Fitting a nanobody to the loops of glutaredoxin

A protein surface built from loops poses a mixed chemical problem. Its exposed nonpolar side chains favor burial, but the backbone groups between them give up hydrogen bonds to water when covered. The glutaredoxin site considered here was such a surface, with tryptophan, methionine and valine side chains set among turns of backbone, and the binder was a nanobody. All structures and binding effects described here were computed, and only experiments could confirm them.

The target sequence: MPKVILLYASWCHNCPKAEKIWRDLKEEHEFEYEEVDVESEEGQKIAQEYSVMAVPTTVIDGEVAFIGIPSKDEALESIK

The starting nanobody: EVQLVESGGGLVQPGGSLRLSCAASGFSFDFYWMSWVRQAPGKGLEWIGRIRPDGVTKYNPSLQSLVTISRDNSKNTLYLQMNSLRAEDTATYYCARNYFDTDRADYWGQGTTVTVSS

Residues are numbered sequentially along each chain, without an antibody numbering scheme. All three of the nanobody's binding loops, CDR1 to CDR3, met the target in the starting model. Each variant was built from and compared with the best design up to that point, called the parent.

R52L, in CDR2, was predicted to be strongly deleterious. The parent's arginine lay against target W11, whereas the leucine variant could not be placed reliably on the target. Arginine's long chain and flat, charged tip suit an aromatic ring, and leucine probably could not reproduce that fit.

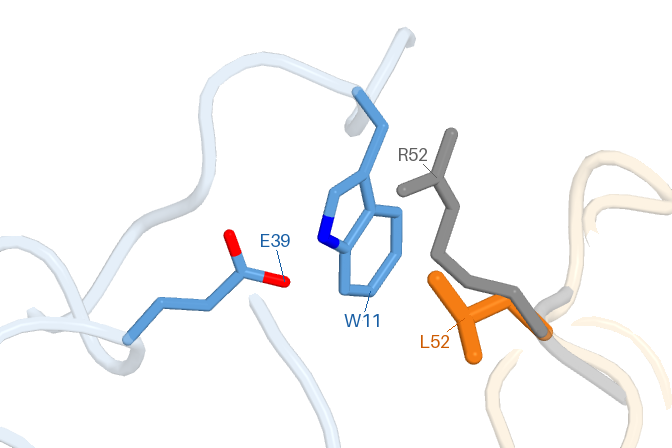
R52L overlaid on the parent's pose, with the old side chain in gray, the new one in orange and target W11 and E39 in blue. Dashes in these pictures mark polar contacts in a single prediction; the discussion ignores those that don't recur across predictions.

In CDR3, Y99N was also predicted to be highly deleterious. The tyrosine had rested on target S51 and M53, and with asparagine no dependable binding mode emerged. A small polar amide likely offered too little surface to cover the methionine.

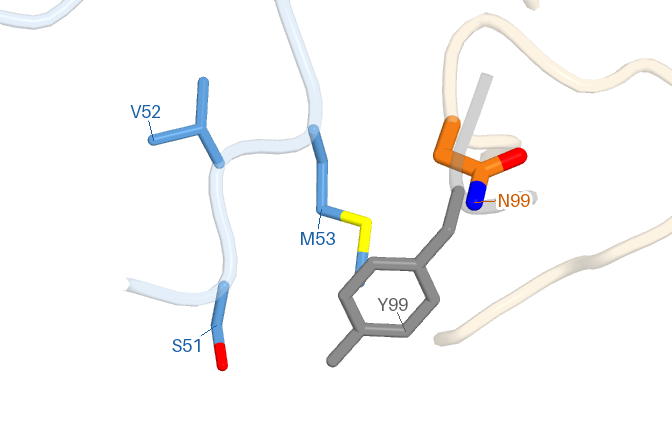
Y99N beside target S51, V52 and M53.

Next door, F100R was predicted to be severely deleterious. The phenylalanine had nestled among target V38, V52, M53, A54 and V55, and the arginine variant had no convincing fit. Burying a charge among these nonpolar residues would be expected to cost a great deal.

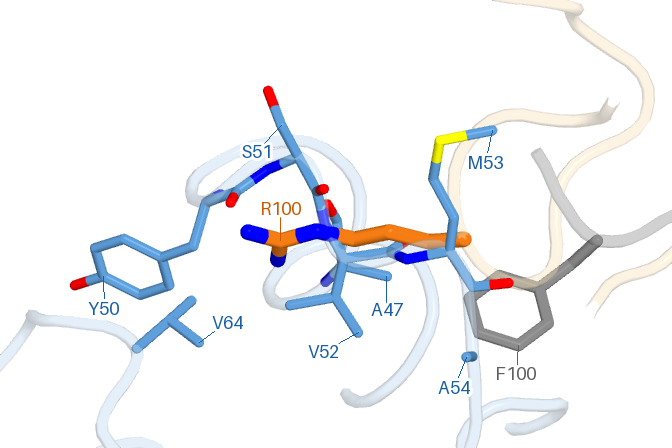
F100R overlaid on the parent's pose, near target A47, V52, M53 and A54.

The CDR3 mutation N98I was predicted to be beneficial. Both side chains only grazed target M53, so direct contact explained little, but the binder's W33 now met target W11. The branched isoleucine may have helped settle the surrounding loops. This variant became the parent.

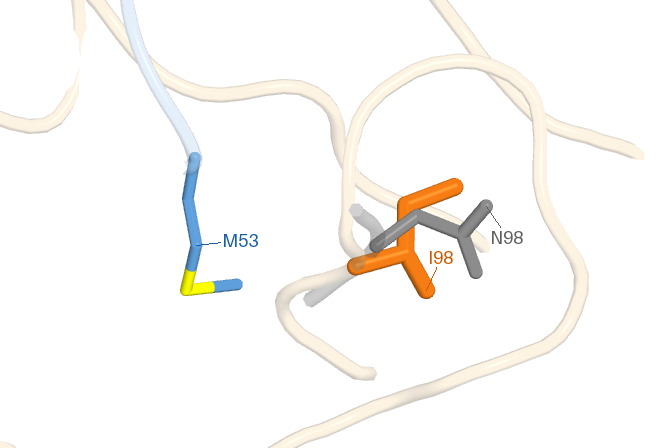
N98I next to target M53.

Combining F100Y with D106G was predicted to be strongly deleterious. In the parent, F100 occupied the target's nonpolar pocket and D106, also in CDR3, lay against target M53; the variant's placement was uncertain. A buried hydroxyl, a loop loosened by glycine, or both could have been responsible.

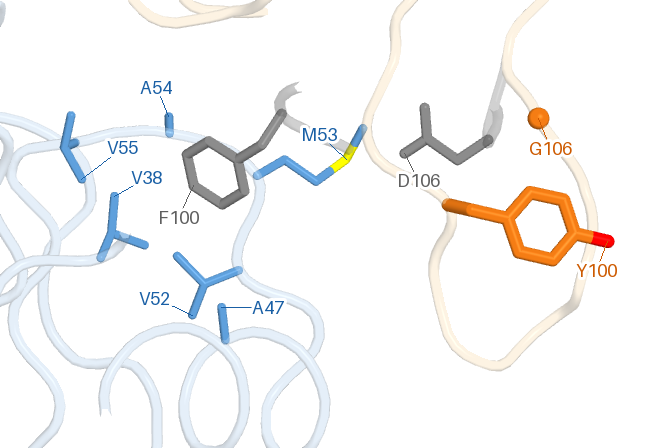
F100Y and D106G overlaid on the parent's pose, with target V38, V52, M53 and V55.

D30E, in CDR1, was predicted to be beneficial. Aspartate had made no consistent contact, while glutamate, carrying the same charge one carbon farther out, just reached target N14. The binder's Y32 also gained contact with target I67, so a small loop adjustment may have contributed. D30E was carried forward with N98I.

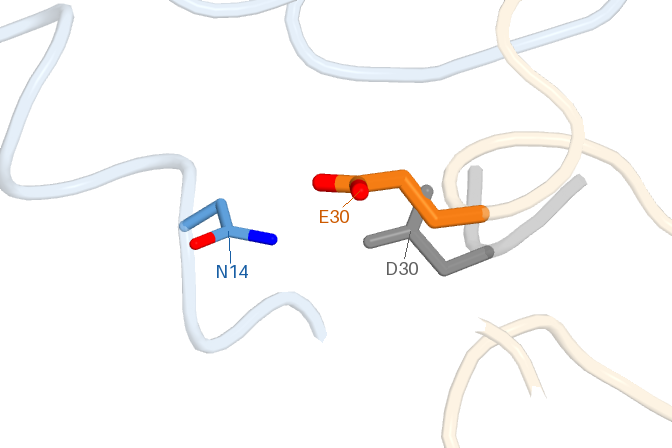
D30E near target N14.

Together, F31L and F100W were predicted to be beneficial. In CDR1, F31 had contacted target N14, P56 and G68, and leucine leaned on I67 instead. W100 kept the phenylalanine's pocket contacts, reached target A47 and formed a hydrogen bond to the backbone of target V52. Tryptophan plausibly suited this pocket because it pairs a broad ring with an NH donor, although neither mutation was tested alone. The gain came despite binder Y32 losing target I67 and binder R97 losing target M53. Both mutations joined the parent.

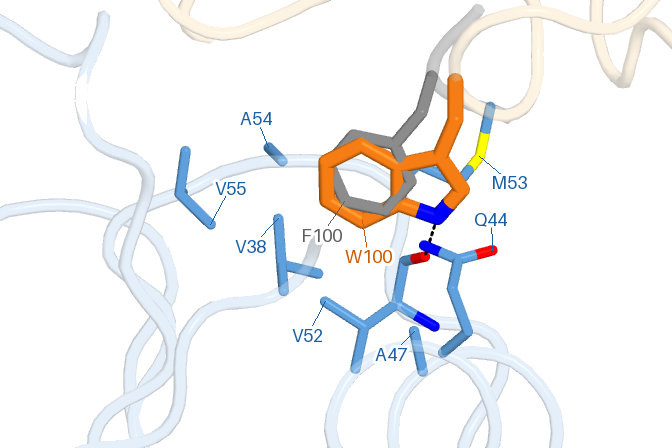
F100W among target V38, Q44, A47 and V52 through V55.

The pair W100G and D106N was predicted to be severely deleterious. Glycine removed the ring that had filled the pocket and bonded to target V52, while asparagine removed a charge beside target M53. No reliable complex resulted. The emptied pocket seemed the likelier cause, but the effects were not separated.

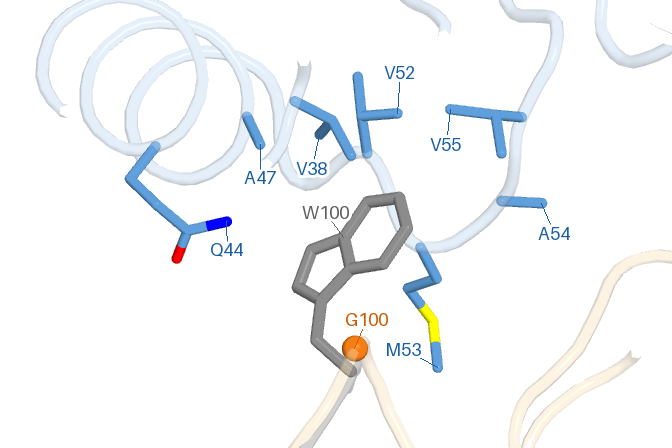
W100G overlaid on the parent's pose, with target V38, A47 and V52 through V55.

In CDR2, R52Y with D54L was predicted to be highly deleterious. R52 had covered target W11, D54 had brushed target W11 and H13, and the variant found no clear orientation. Replacing both charged residues with greasier ones may have disturbed the loop, however well such groups might seem to suit tryptophan.

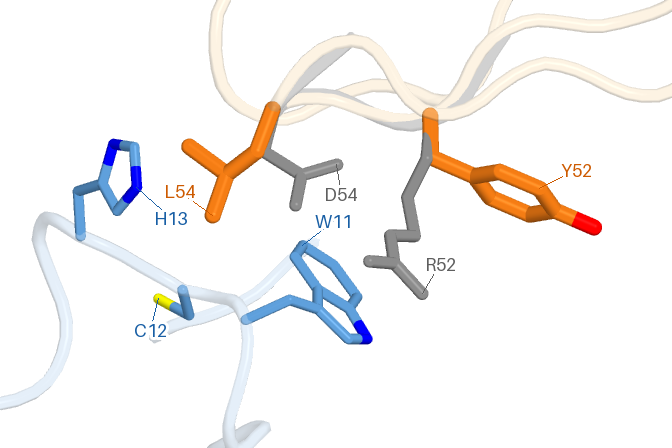
R52Y and D54L overlaid on the parent's pose, beside target W11, C12 and H13.

W100Y was predicted to be strongly deleterious. Tyrosine still touched target V38, V52 and M53, but lost A47, A54, V55 and the backbone hydrogen bond. An aromatic ring with a donor was apparently not enough: the ring's shape and the donor's position seemed to matter too.

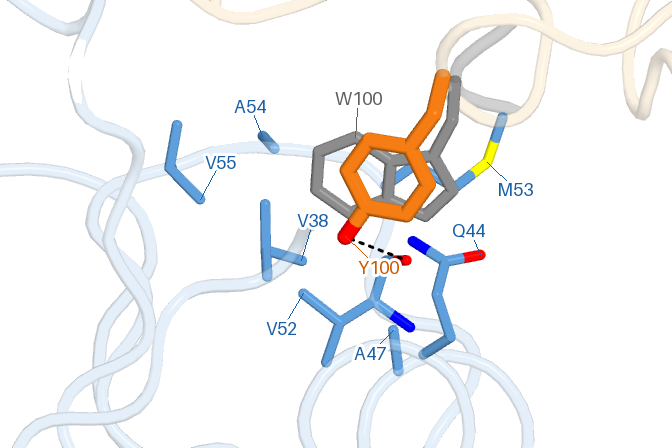
W100Y among target V38, Q44, A47 and V52 through V55.

For I98Y, the predicted effect was severely deleterious. Isoleucine had only skimmed target M53, yet tyrosine left the nanobody without a well-defined position. So light a contact could hardly explain this, and the large ring may instead have crowded CDR3 itself.

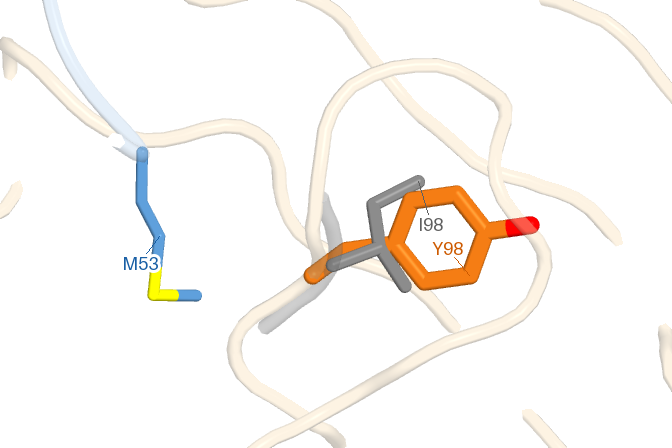
I98Y next to target M53.

A variant carrying Y99F and D106T was predicted to be highly deleterious. Both new side chains kept contact with target M53, and F99 added target Q48. The contacts did not account for the decline.

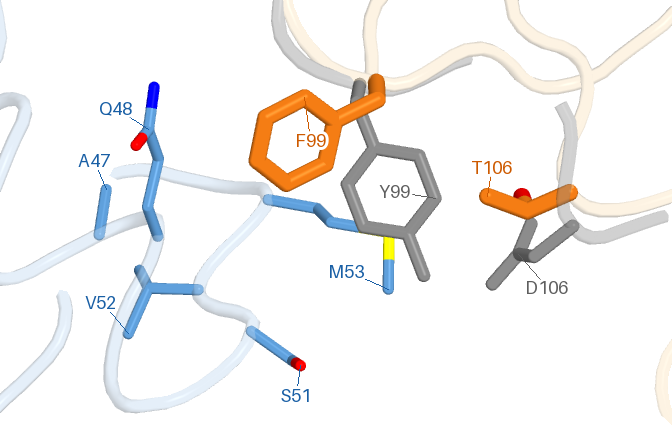
Y99F and D106T with target Q48, S51, V52 and M53.

The single mutation D54I was predicted to be strongly deleterious. Aspartate had made only glancing contact with target W11 and H13, but isoleucine gave no trustworthy arrangement. Aspartate often supports tight turns, so a bulky nonpolar replacement may have distorted CDR2.

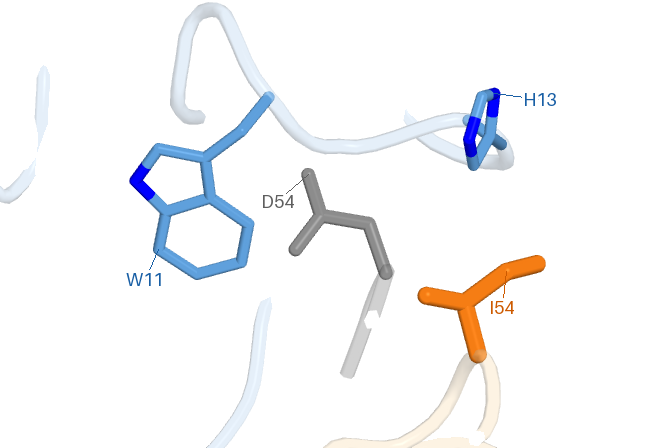
D54I beside target W11 and H13.

On its own, Y99F was predicted to be neutral. Phenylalanine held on to target M53 and added S51, while binder R97 regained target M53. The tyrosine hydroxyl therefore looked dispensable, which pointed to D106T as the damaging change in the earlier pair, at least alongside F99. The parent kept Y99.

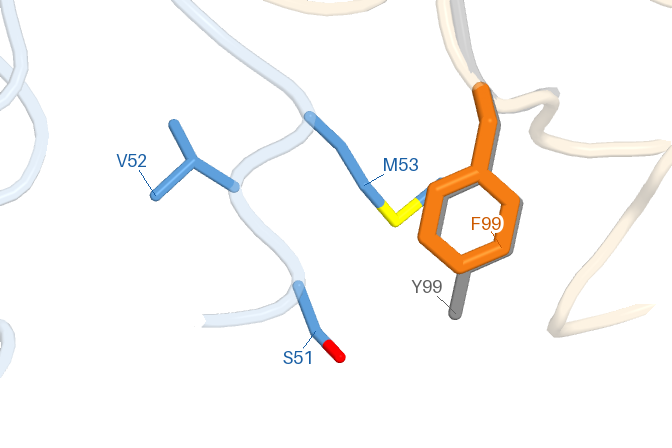
Y99F beside target S51, V52 and M53.

At the same position, Y99H was predicted to be severely deleterious. Histidine still met target M53, but the neighboring W100 lost its hydrogen bond to target V52 and its contact with V55, and now touched target W11. The smaller, more polar ring seemed to unseat the binder's tryptophan.

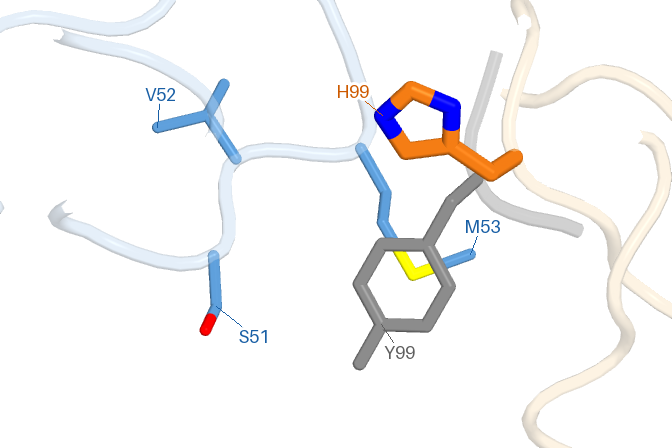
Y99H beside target S51, V52 and M53.

Pairing Y32K with D106N was predicted to be highly deleterious. Y32, in CDR1, had covered target M53 and A54, with D106 also against M53, and the variant could not be positioned with confidence. Lysine was probably a poor substitute for a ring on this nonpolar patch, though D106N may have shared the blame.

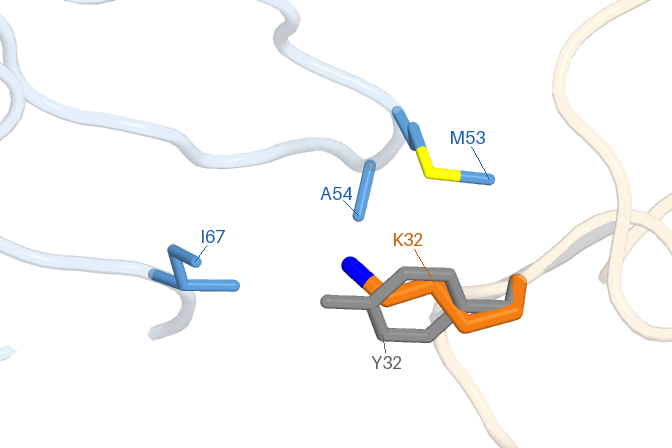
Y32K overlaid on the parent's pose, near target M53, A54 and I67.

R52I was predicted to be strongly deleterious. Isoleucine scarcely reached target W11, where arginine had made solid contact, and binder W100 lost its hydrogen bond to target V52. As with leucine, a shorter aliphatic group appeared unable to stand in for arginine, and here the disturbance extended to CDR3.

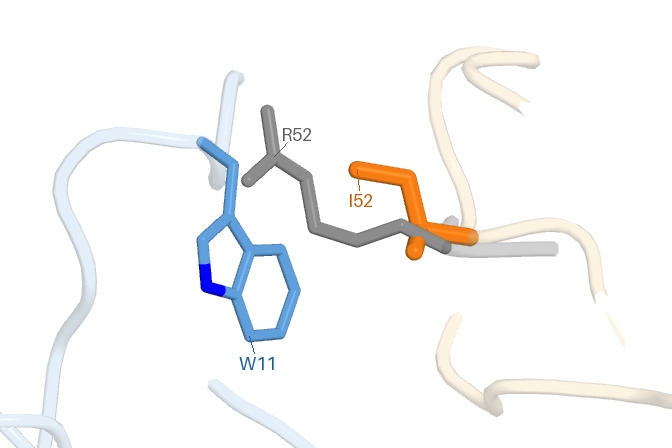
R52I next to target W11.

The double mutation L31Y and Y32I was predicted to be severely deleterious. Y31 exchanged target I67 for N14, P56 and G68, I32 kept target M53 but lost A54, and binder R97 regained M53. Since Y31 made the same contacts as the earlier phenylalanine, losing the ring at position 32 was a plausible cause, though an unproven one.

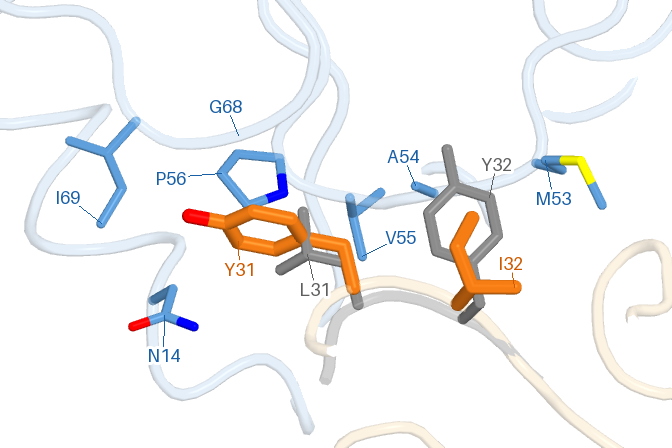
L31Y and Y32I with target N14, M53, A54, P56 and G68.

In CDR2, P53I was predicted to be highly deleterious. Proline had sat against target W11, and the isoleucine variant had no dependable fit. Proline offers a compact nonpolar face while restraining the backbone, a combination isoleucine probably could not supply.

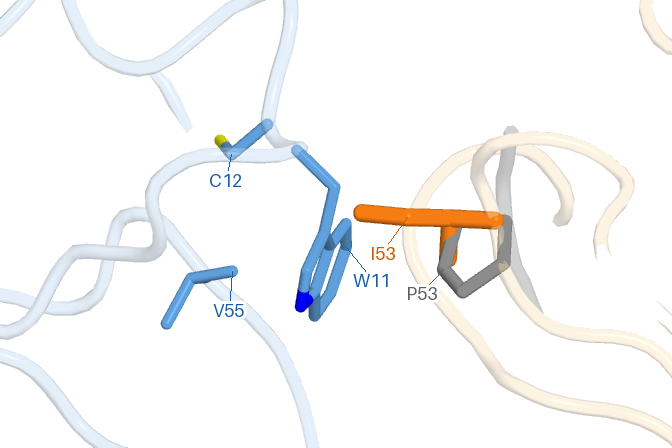
P53I overlaid on the parent's pose, near target W11, C12 and V55.

The best design overall carried D30E, F31L, N98I and F100W. It was predicted to be far better than the start, and its interface was modelled with confidence.

Its sequence: EVQLVESGGGLVQPGGSLRLSCAASGFSFELYWMSWVRQAPGKGLEWIGRIRPDGVTKYNPSLQSLVTISRDNSKNTLYLQMNSLRAEDTATYYCARIYWDTDRADYWGQGTTVTVSS

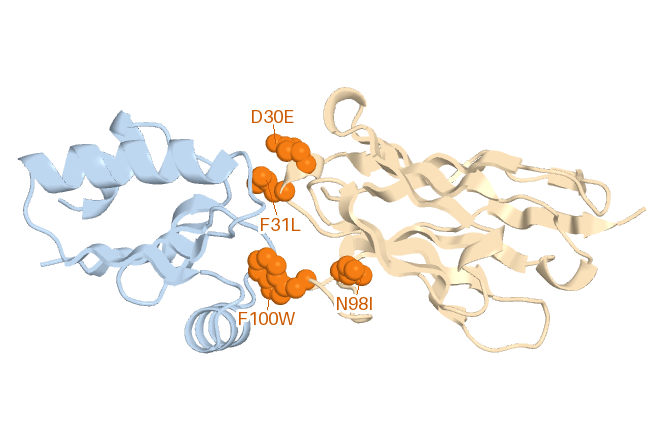
The whole final complex, with the target in pale blue, the nanobody in pale orange and the side chains that differ from the start as orange spheres.

For this target, the predictions favored tryptophan at binder position 100, filling the pocket formed by target V38, A47 and V52 through V55 and donating a hydrogen bond to the V52 backbone. Around target M53, they favored tyrosine or phenylalanine at binder position 99, along with the existing Y32 and D106. Target W11 was best served by the binder's W33, R52 and P53, with aspartate kept at position 54. At the margins, the preferred binder residues were glutamate at 30, isoleucine at 98 and, in company with W100, leucine at 31 against target I67.

The predictions disfavored arginine or tyrosine in the pocket, smaller polar side chains at position 99, a bulky ring at 98, and nonpolar replacements for the charged residues or proline of CDR2. Every variant that altered D106 also fared much worse, though each carried a second mutation. Even on this largely nonpolar site, the models favored a close match of shape and backbone hydrogen bonding over simply making the binder greasier.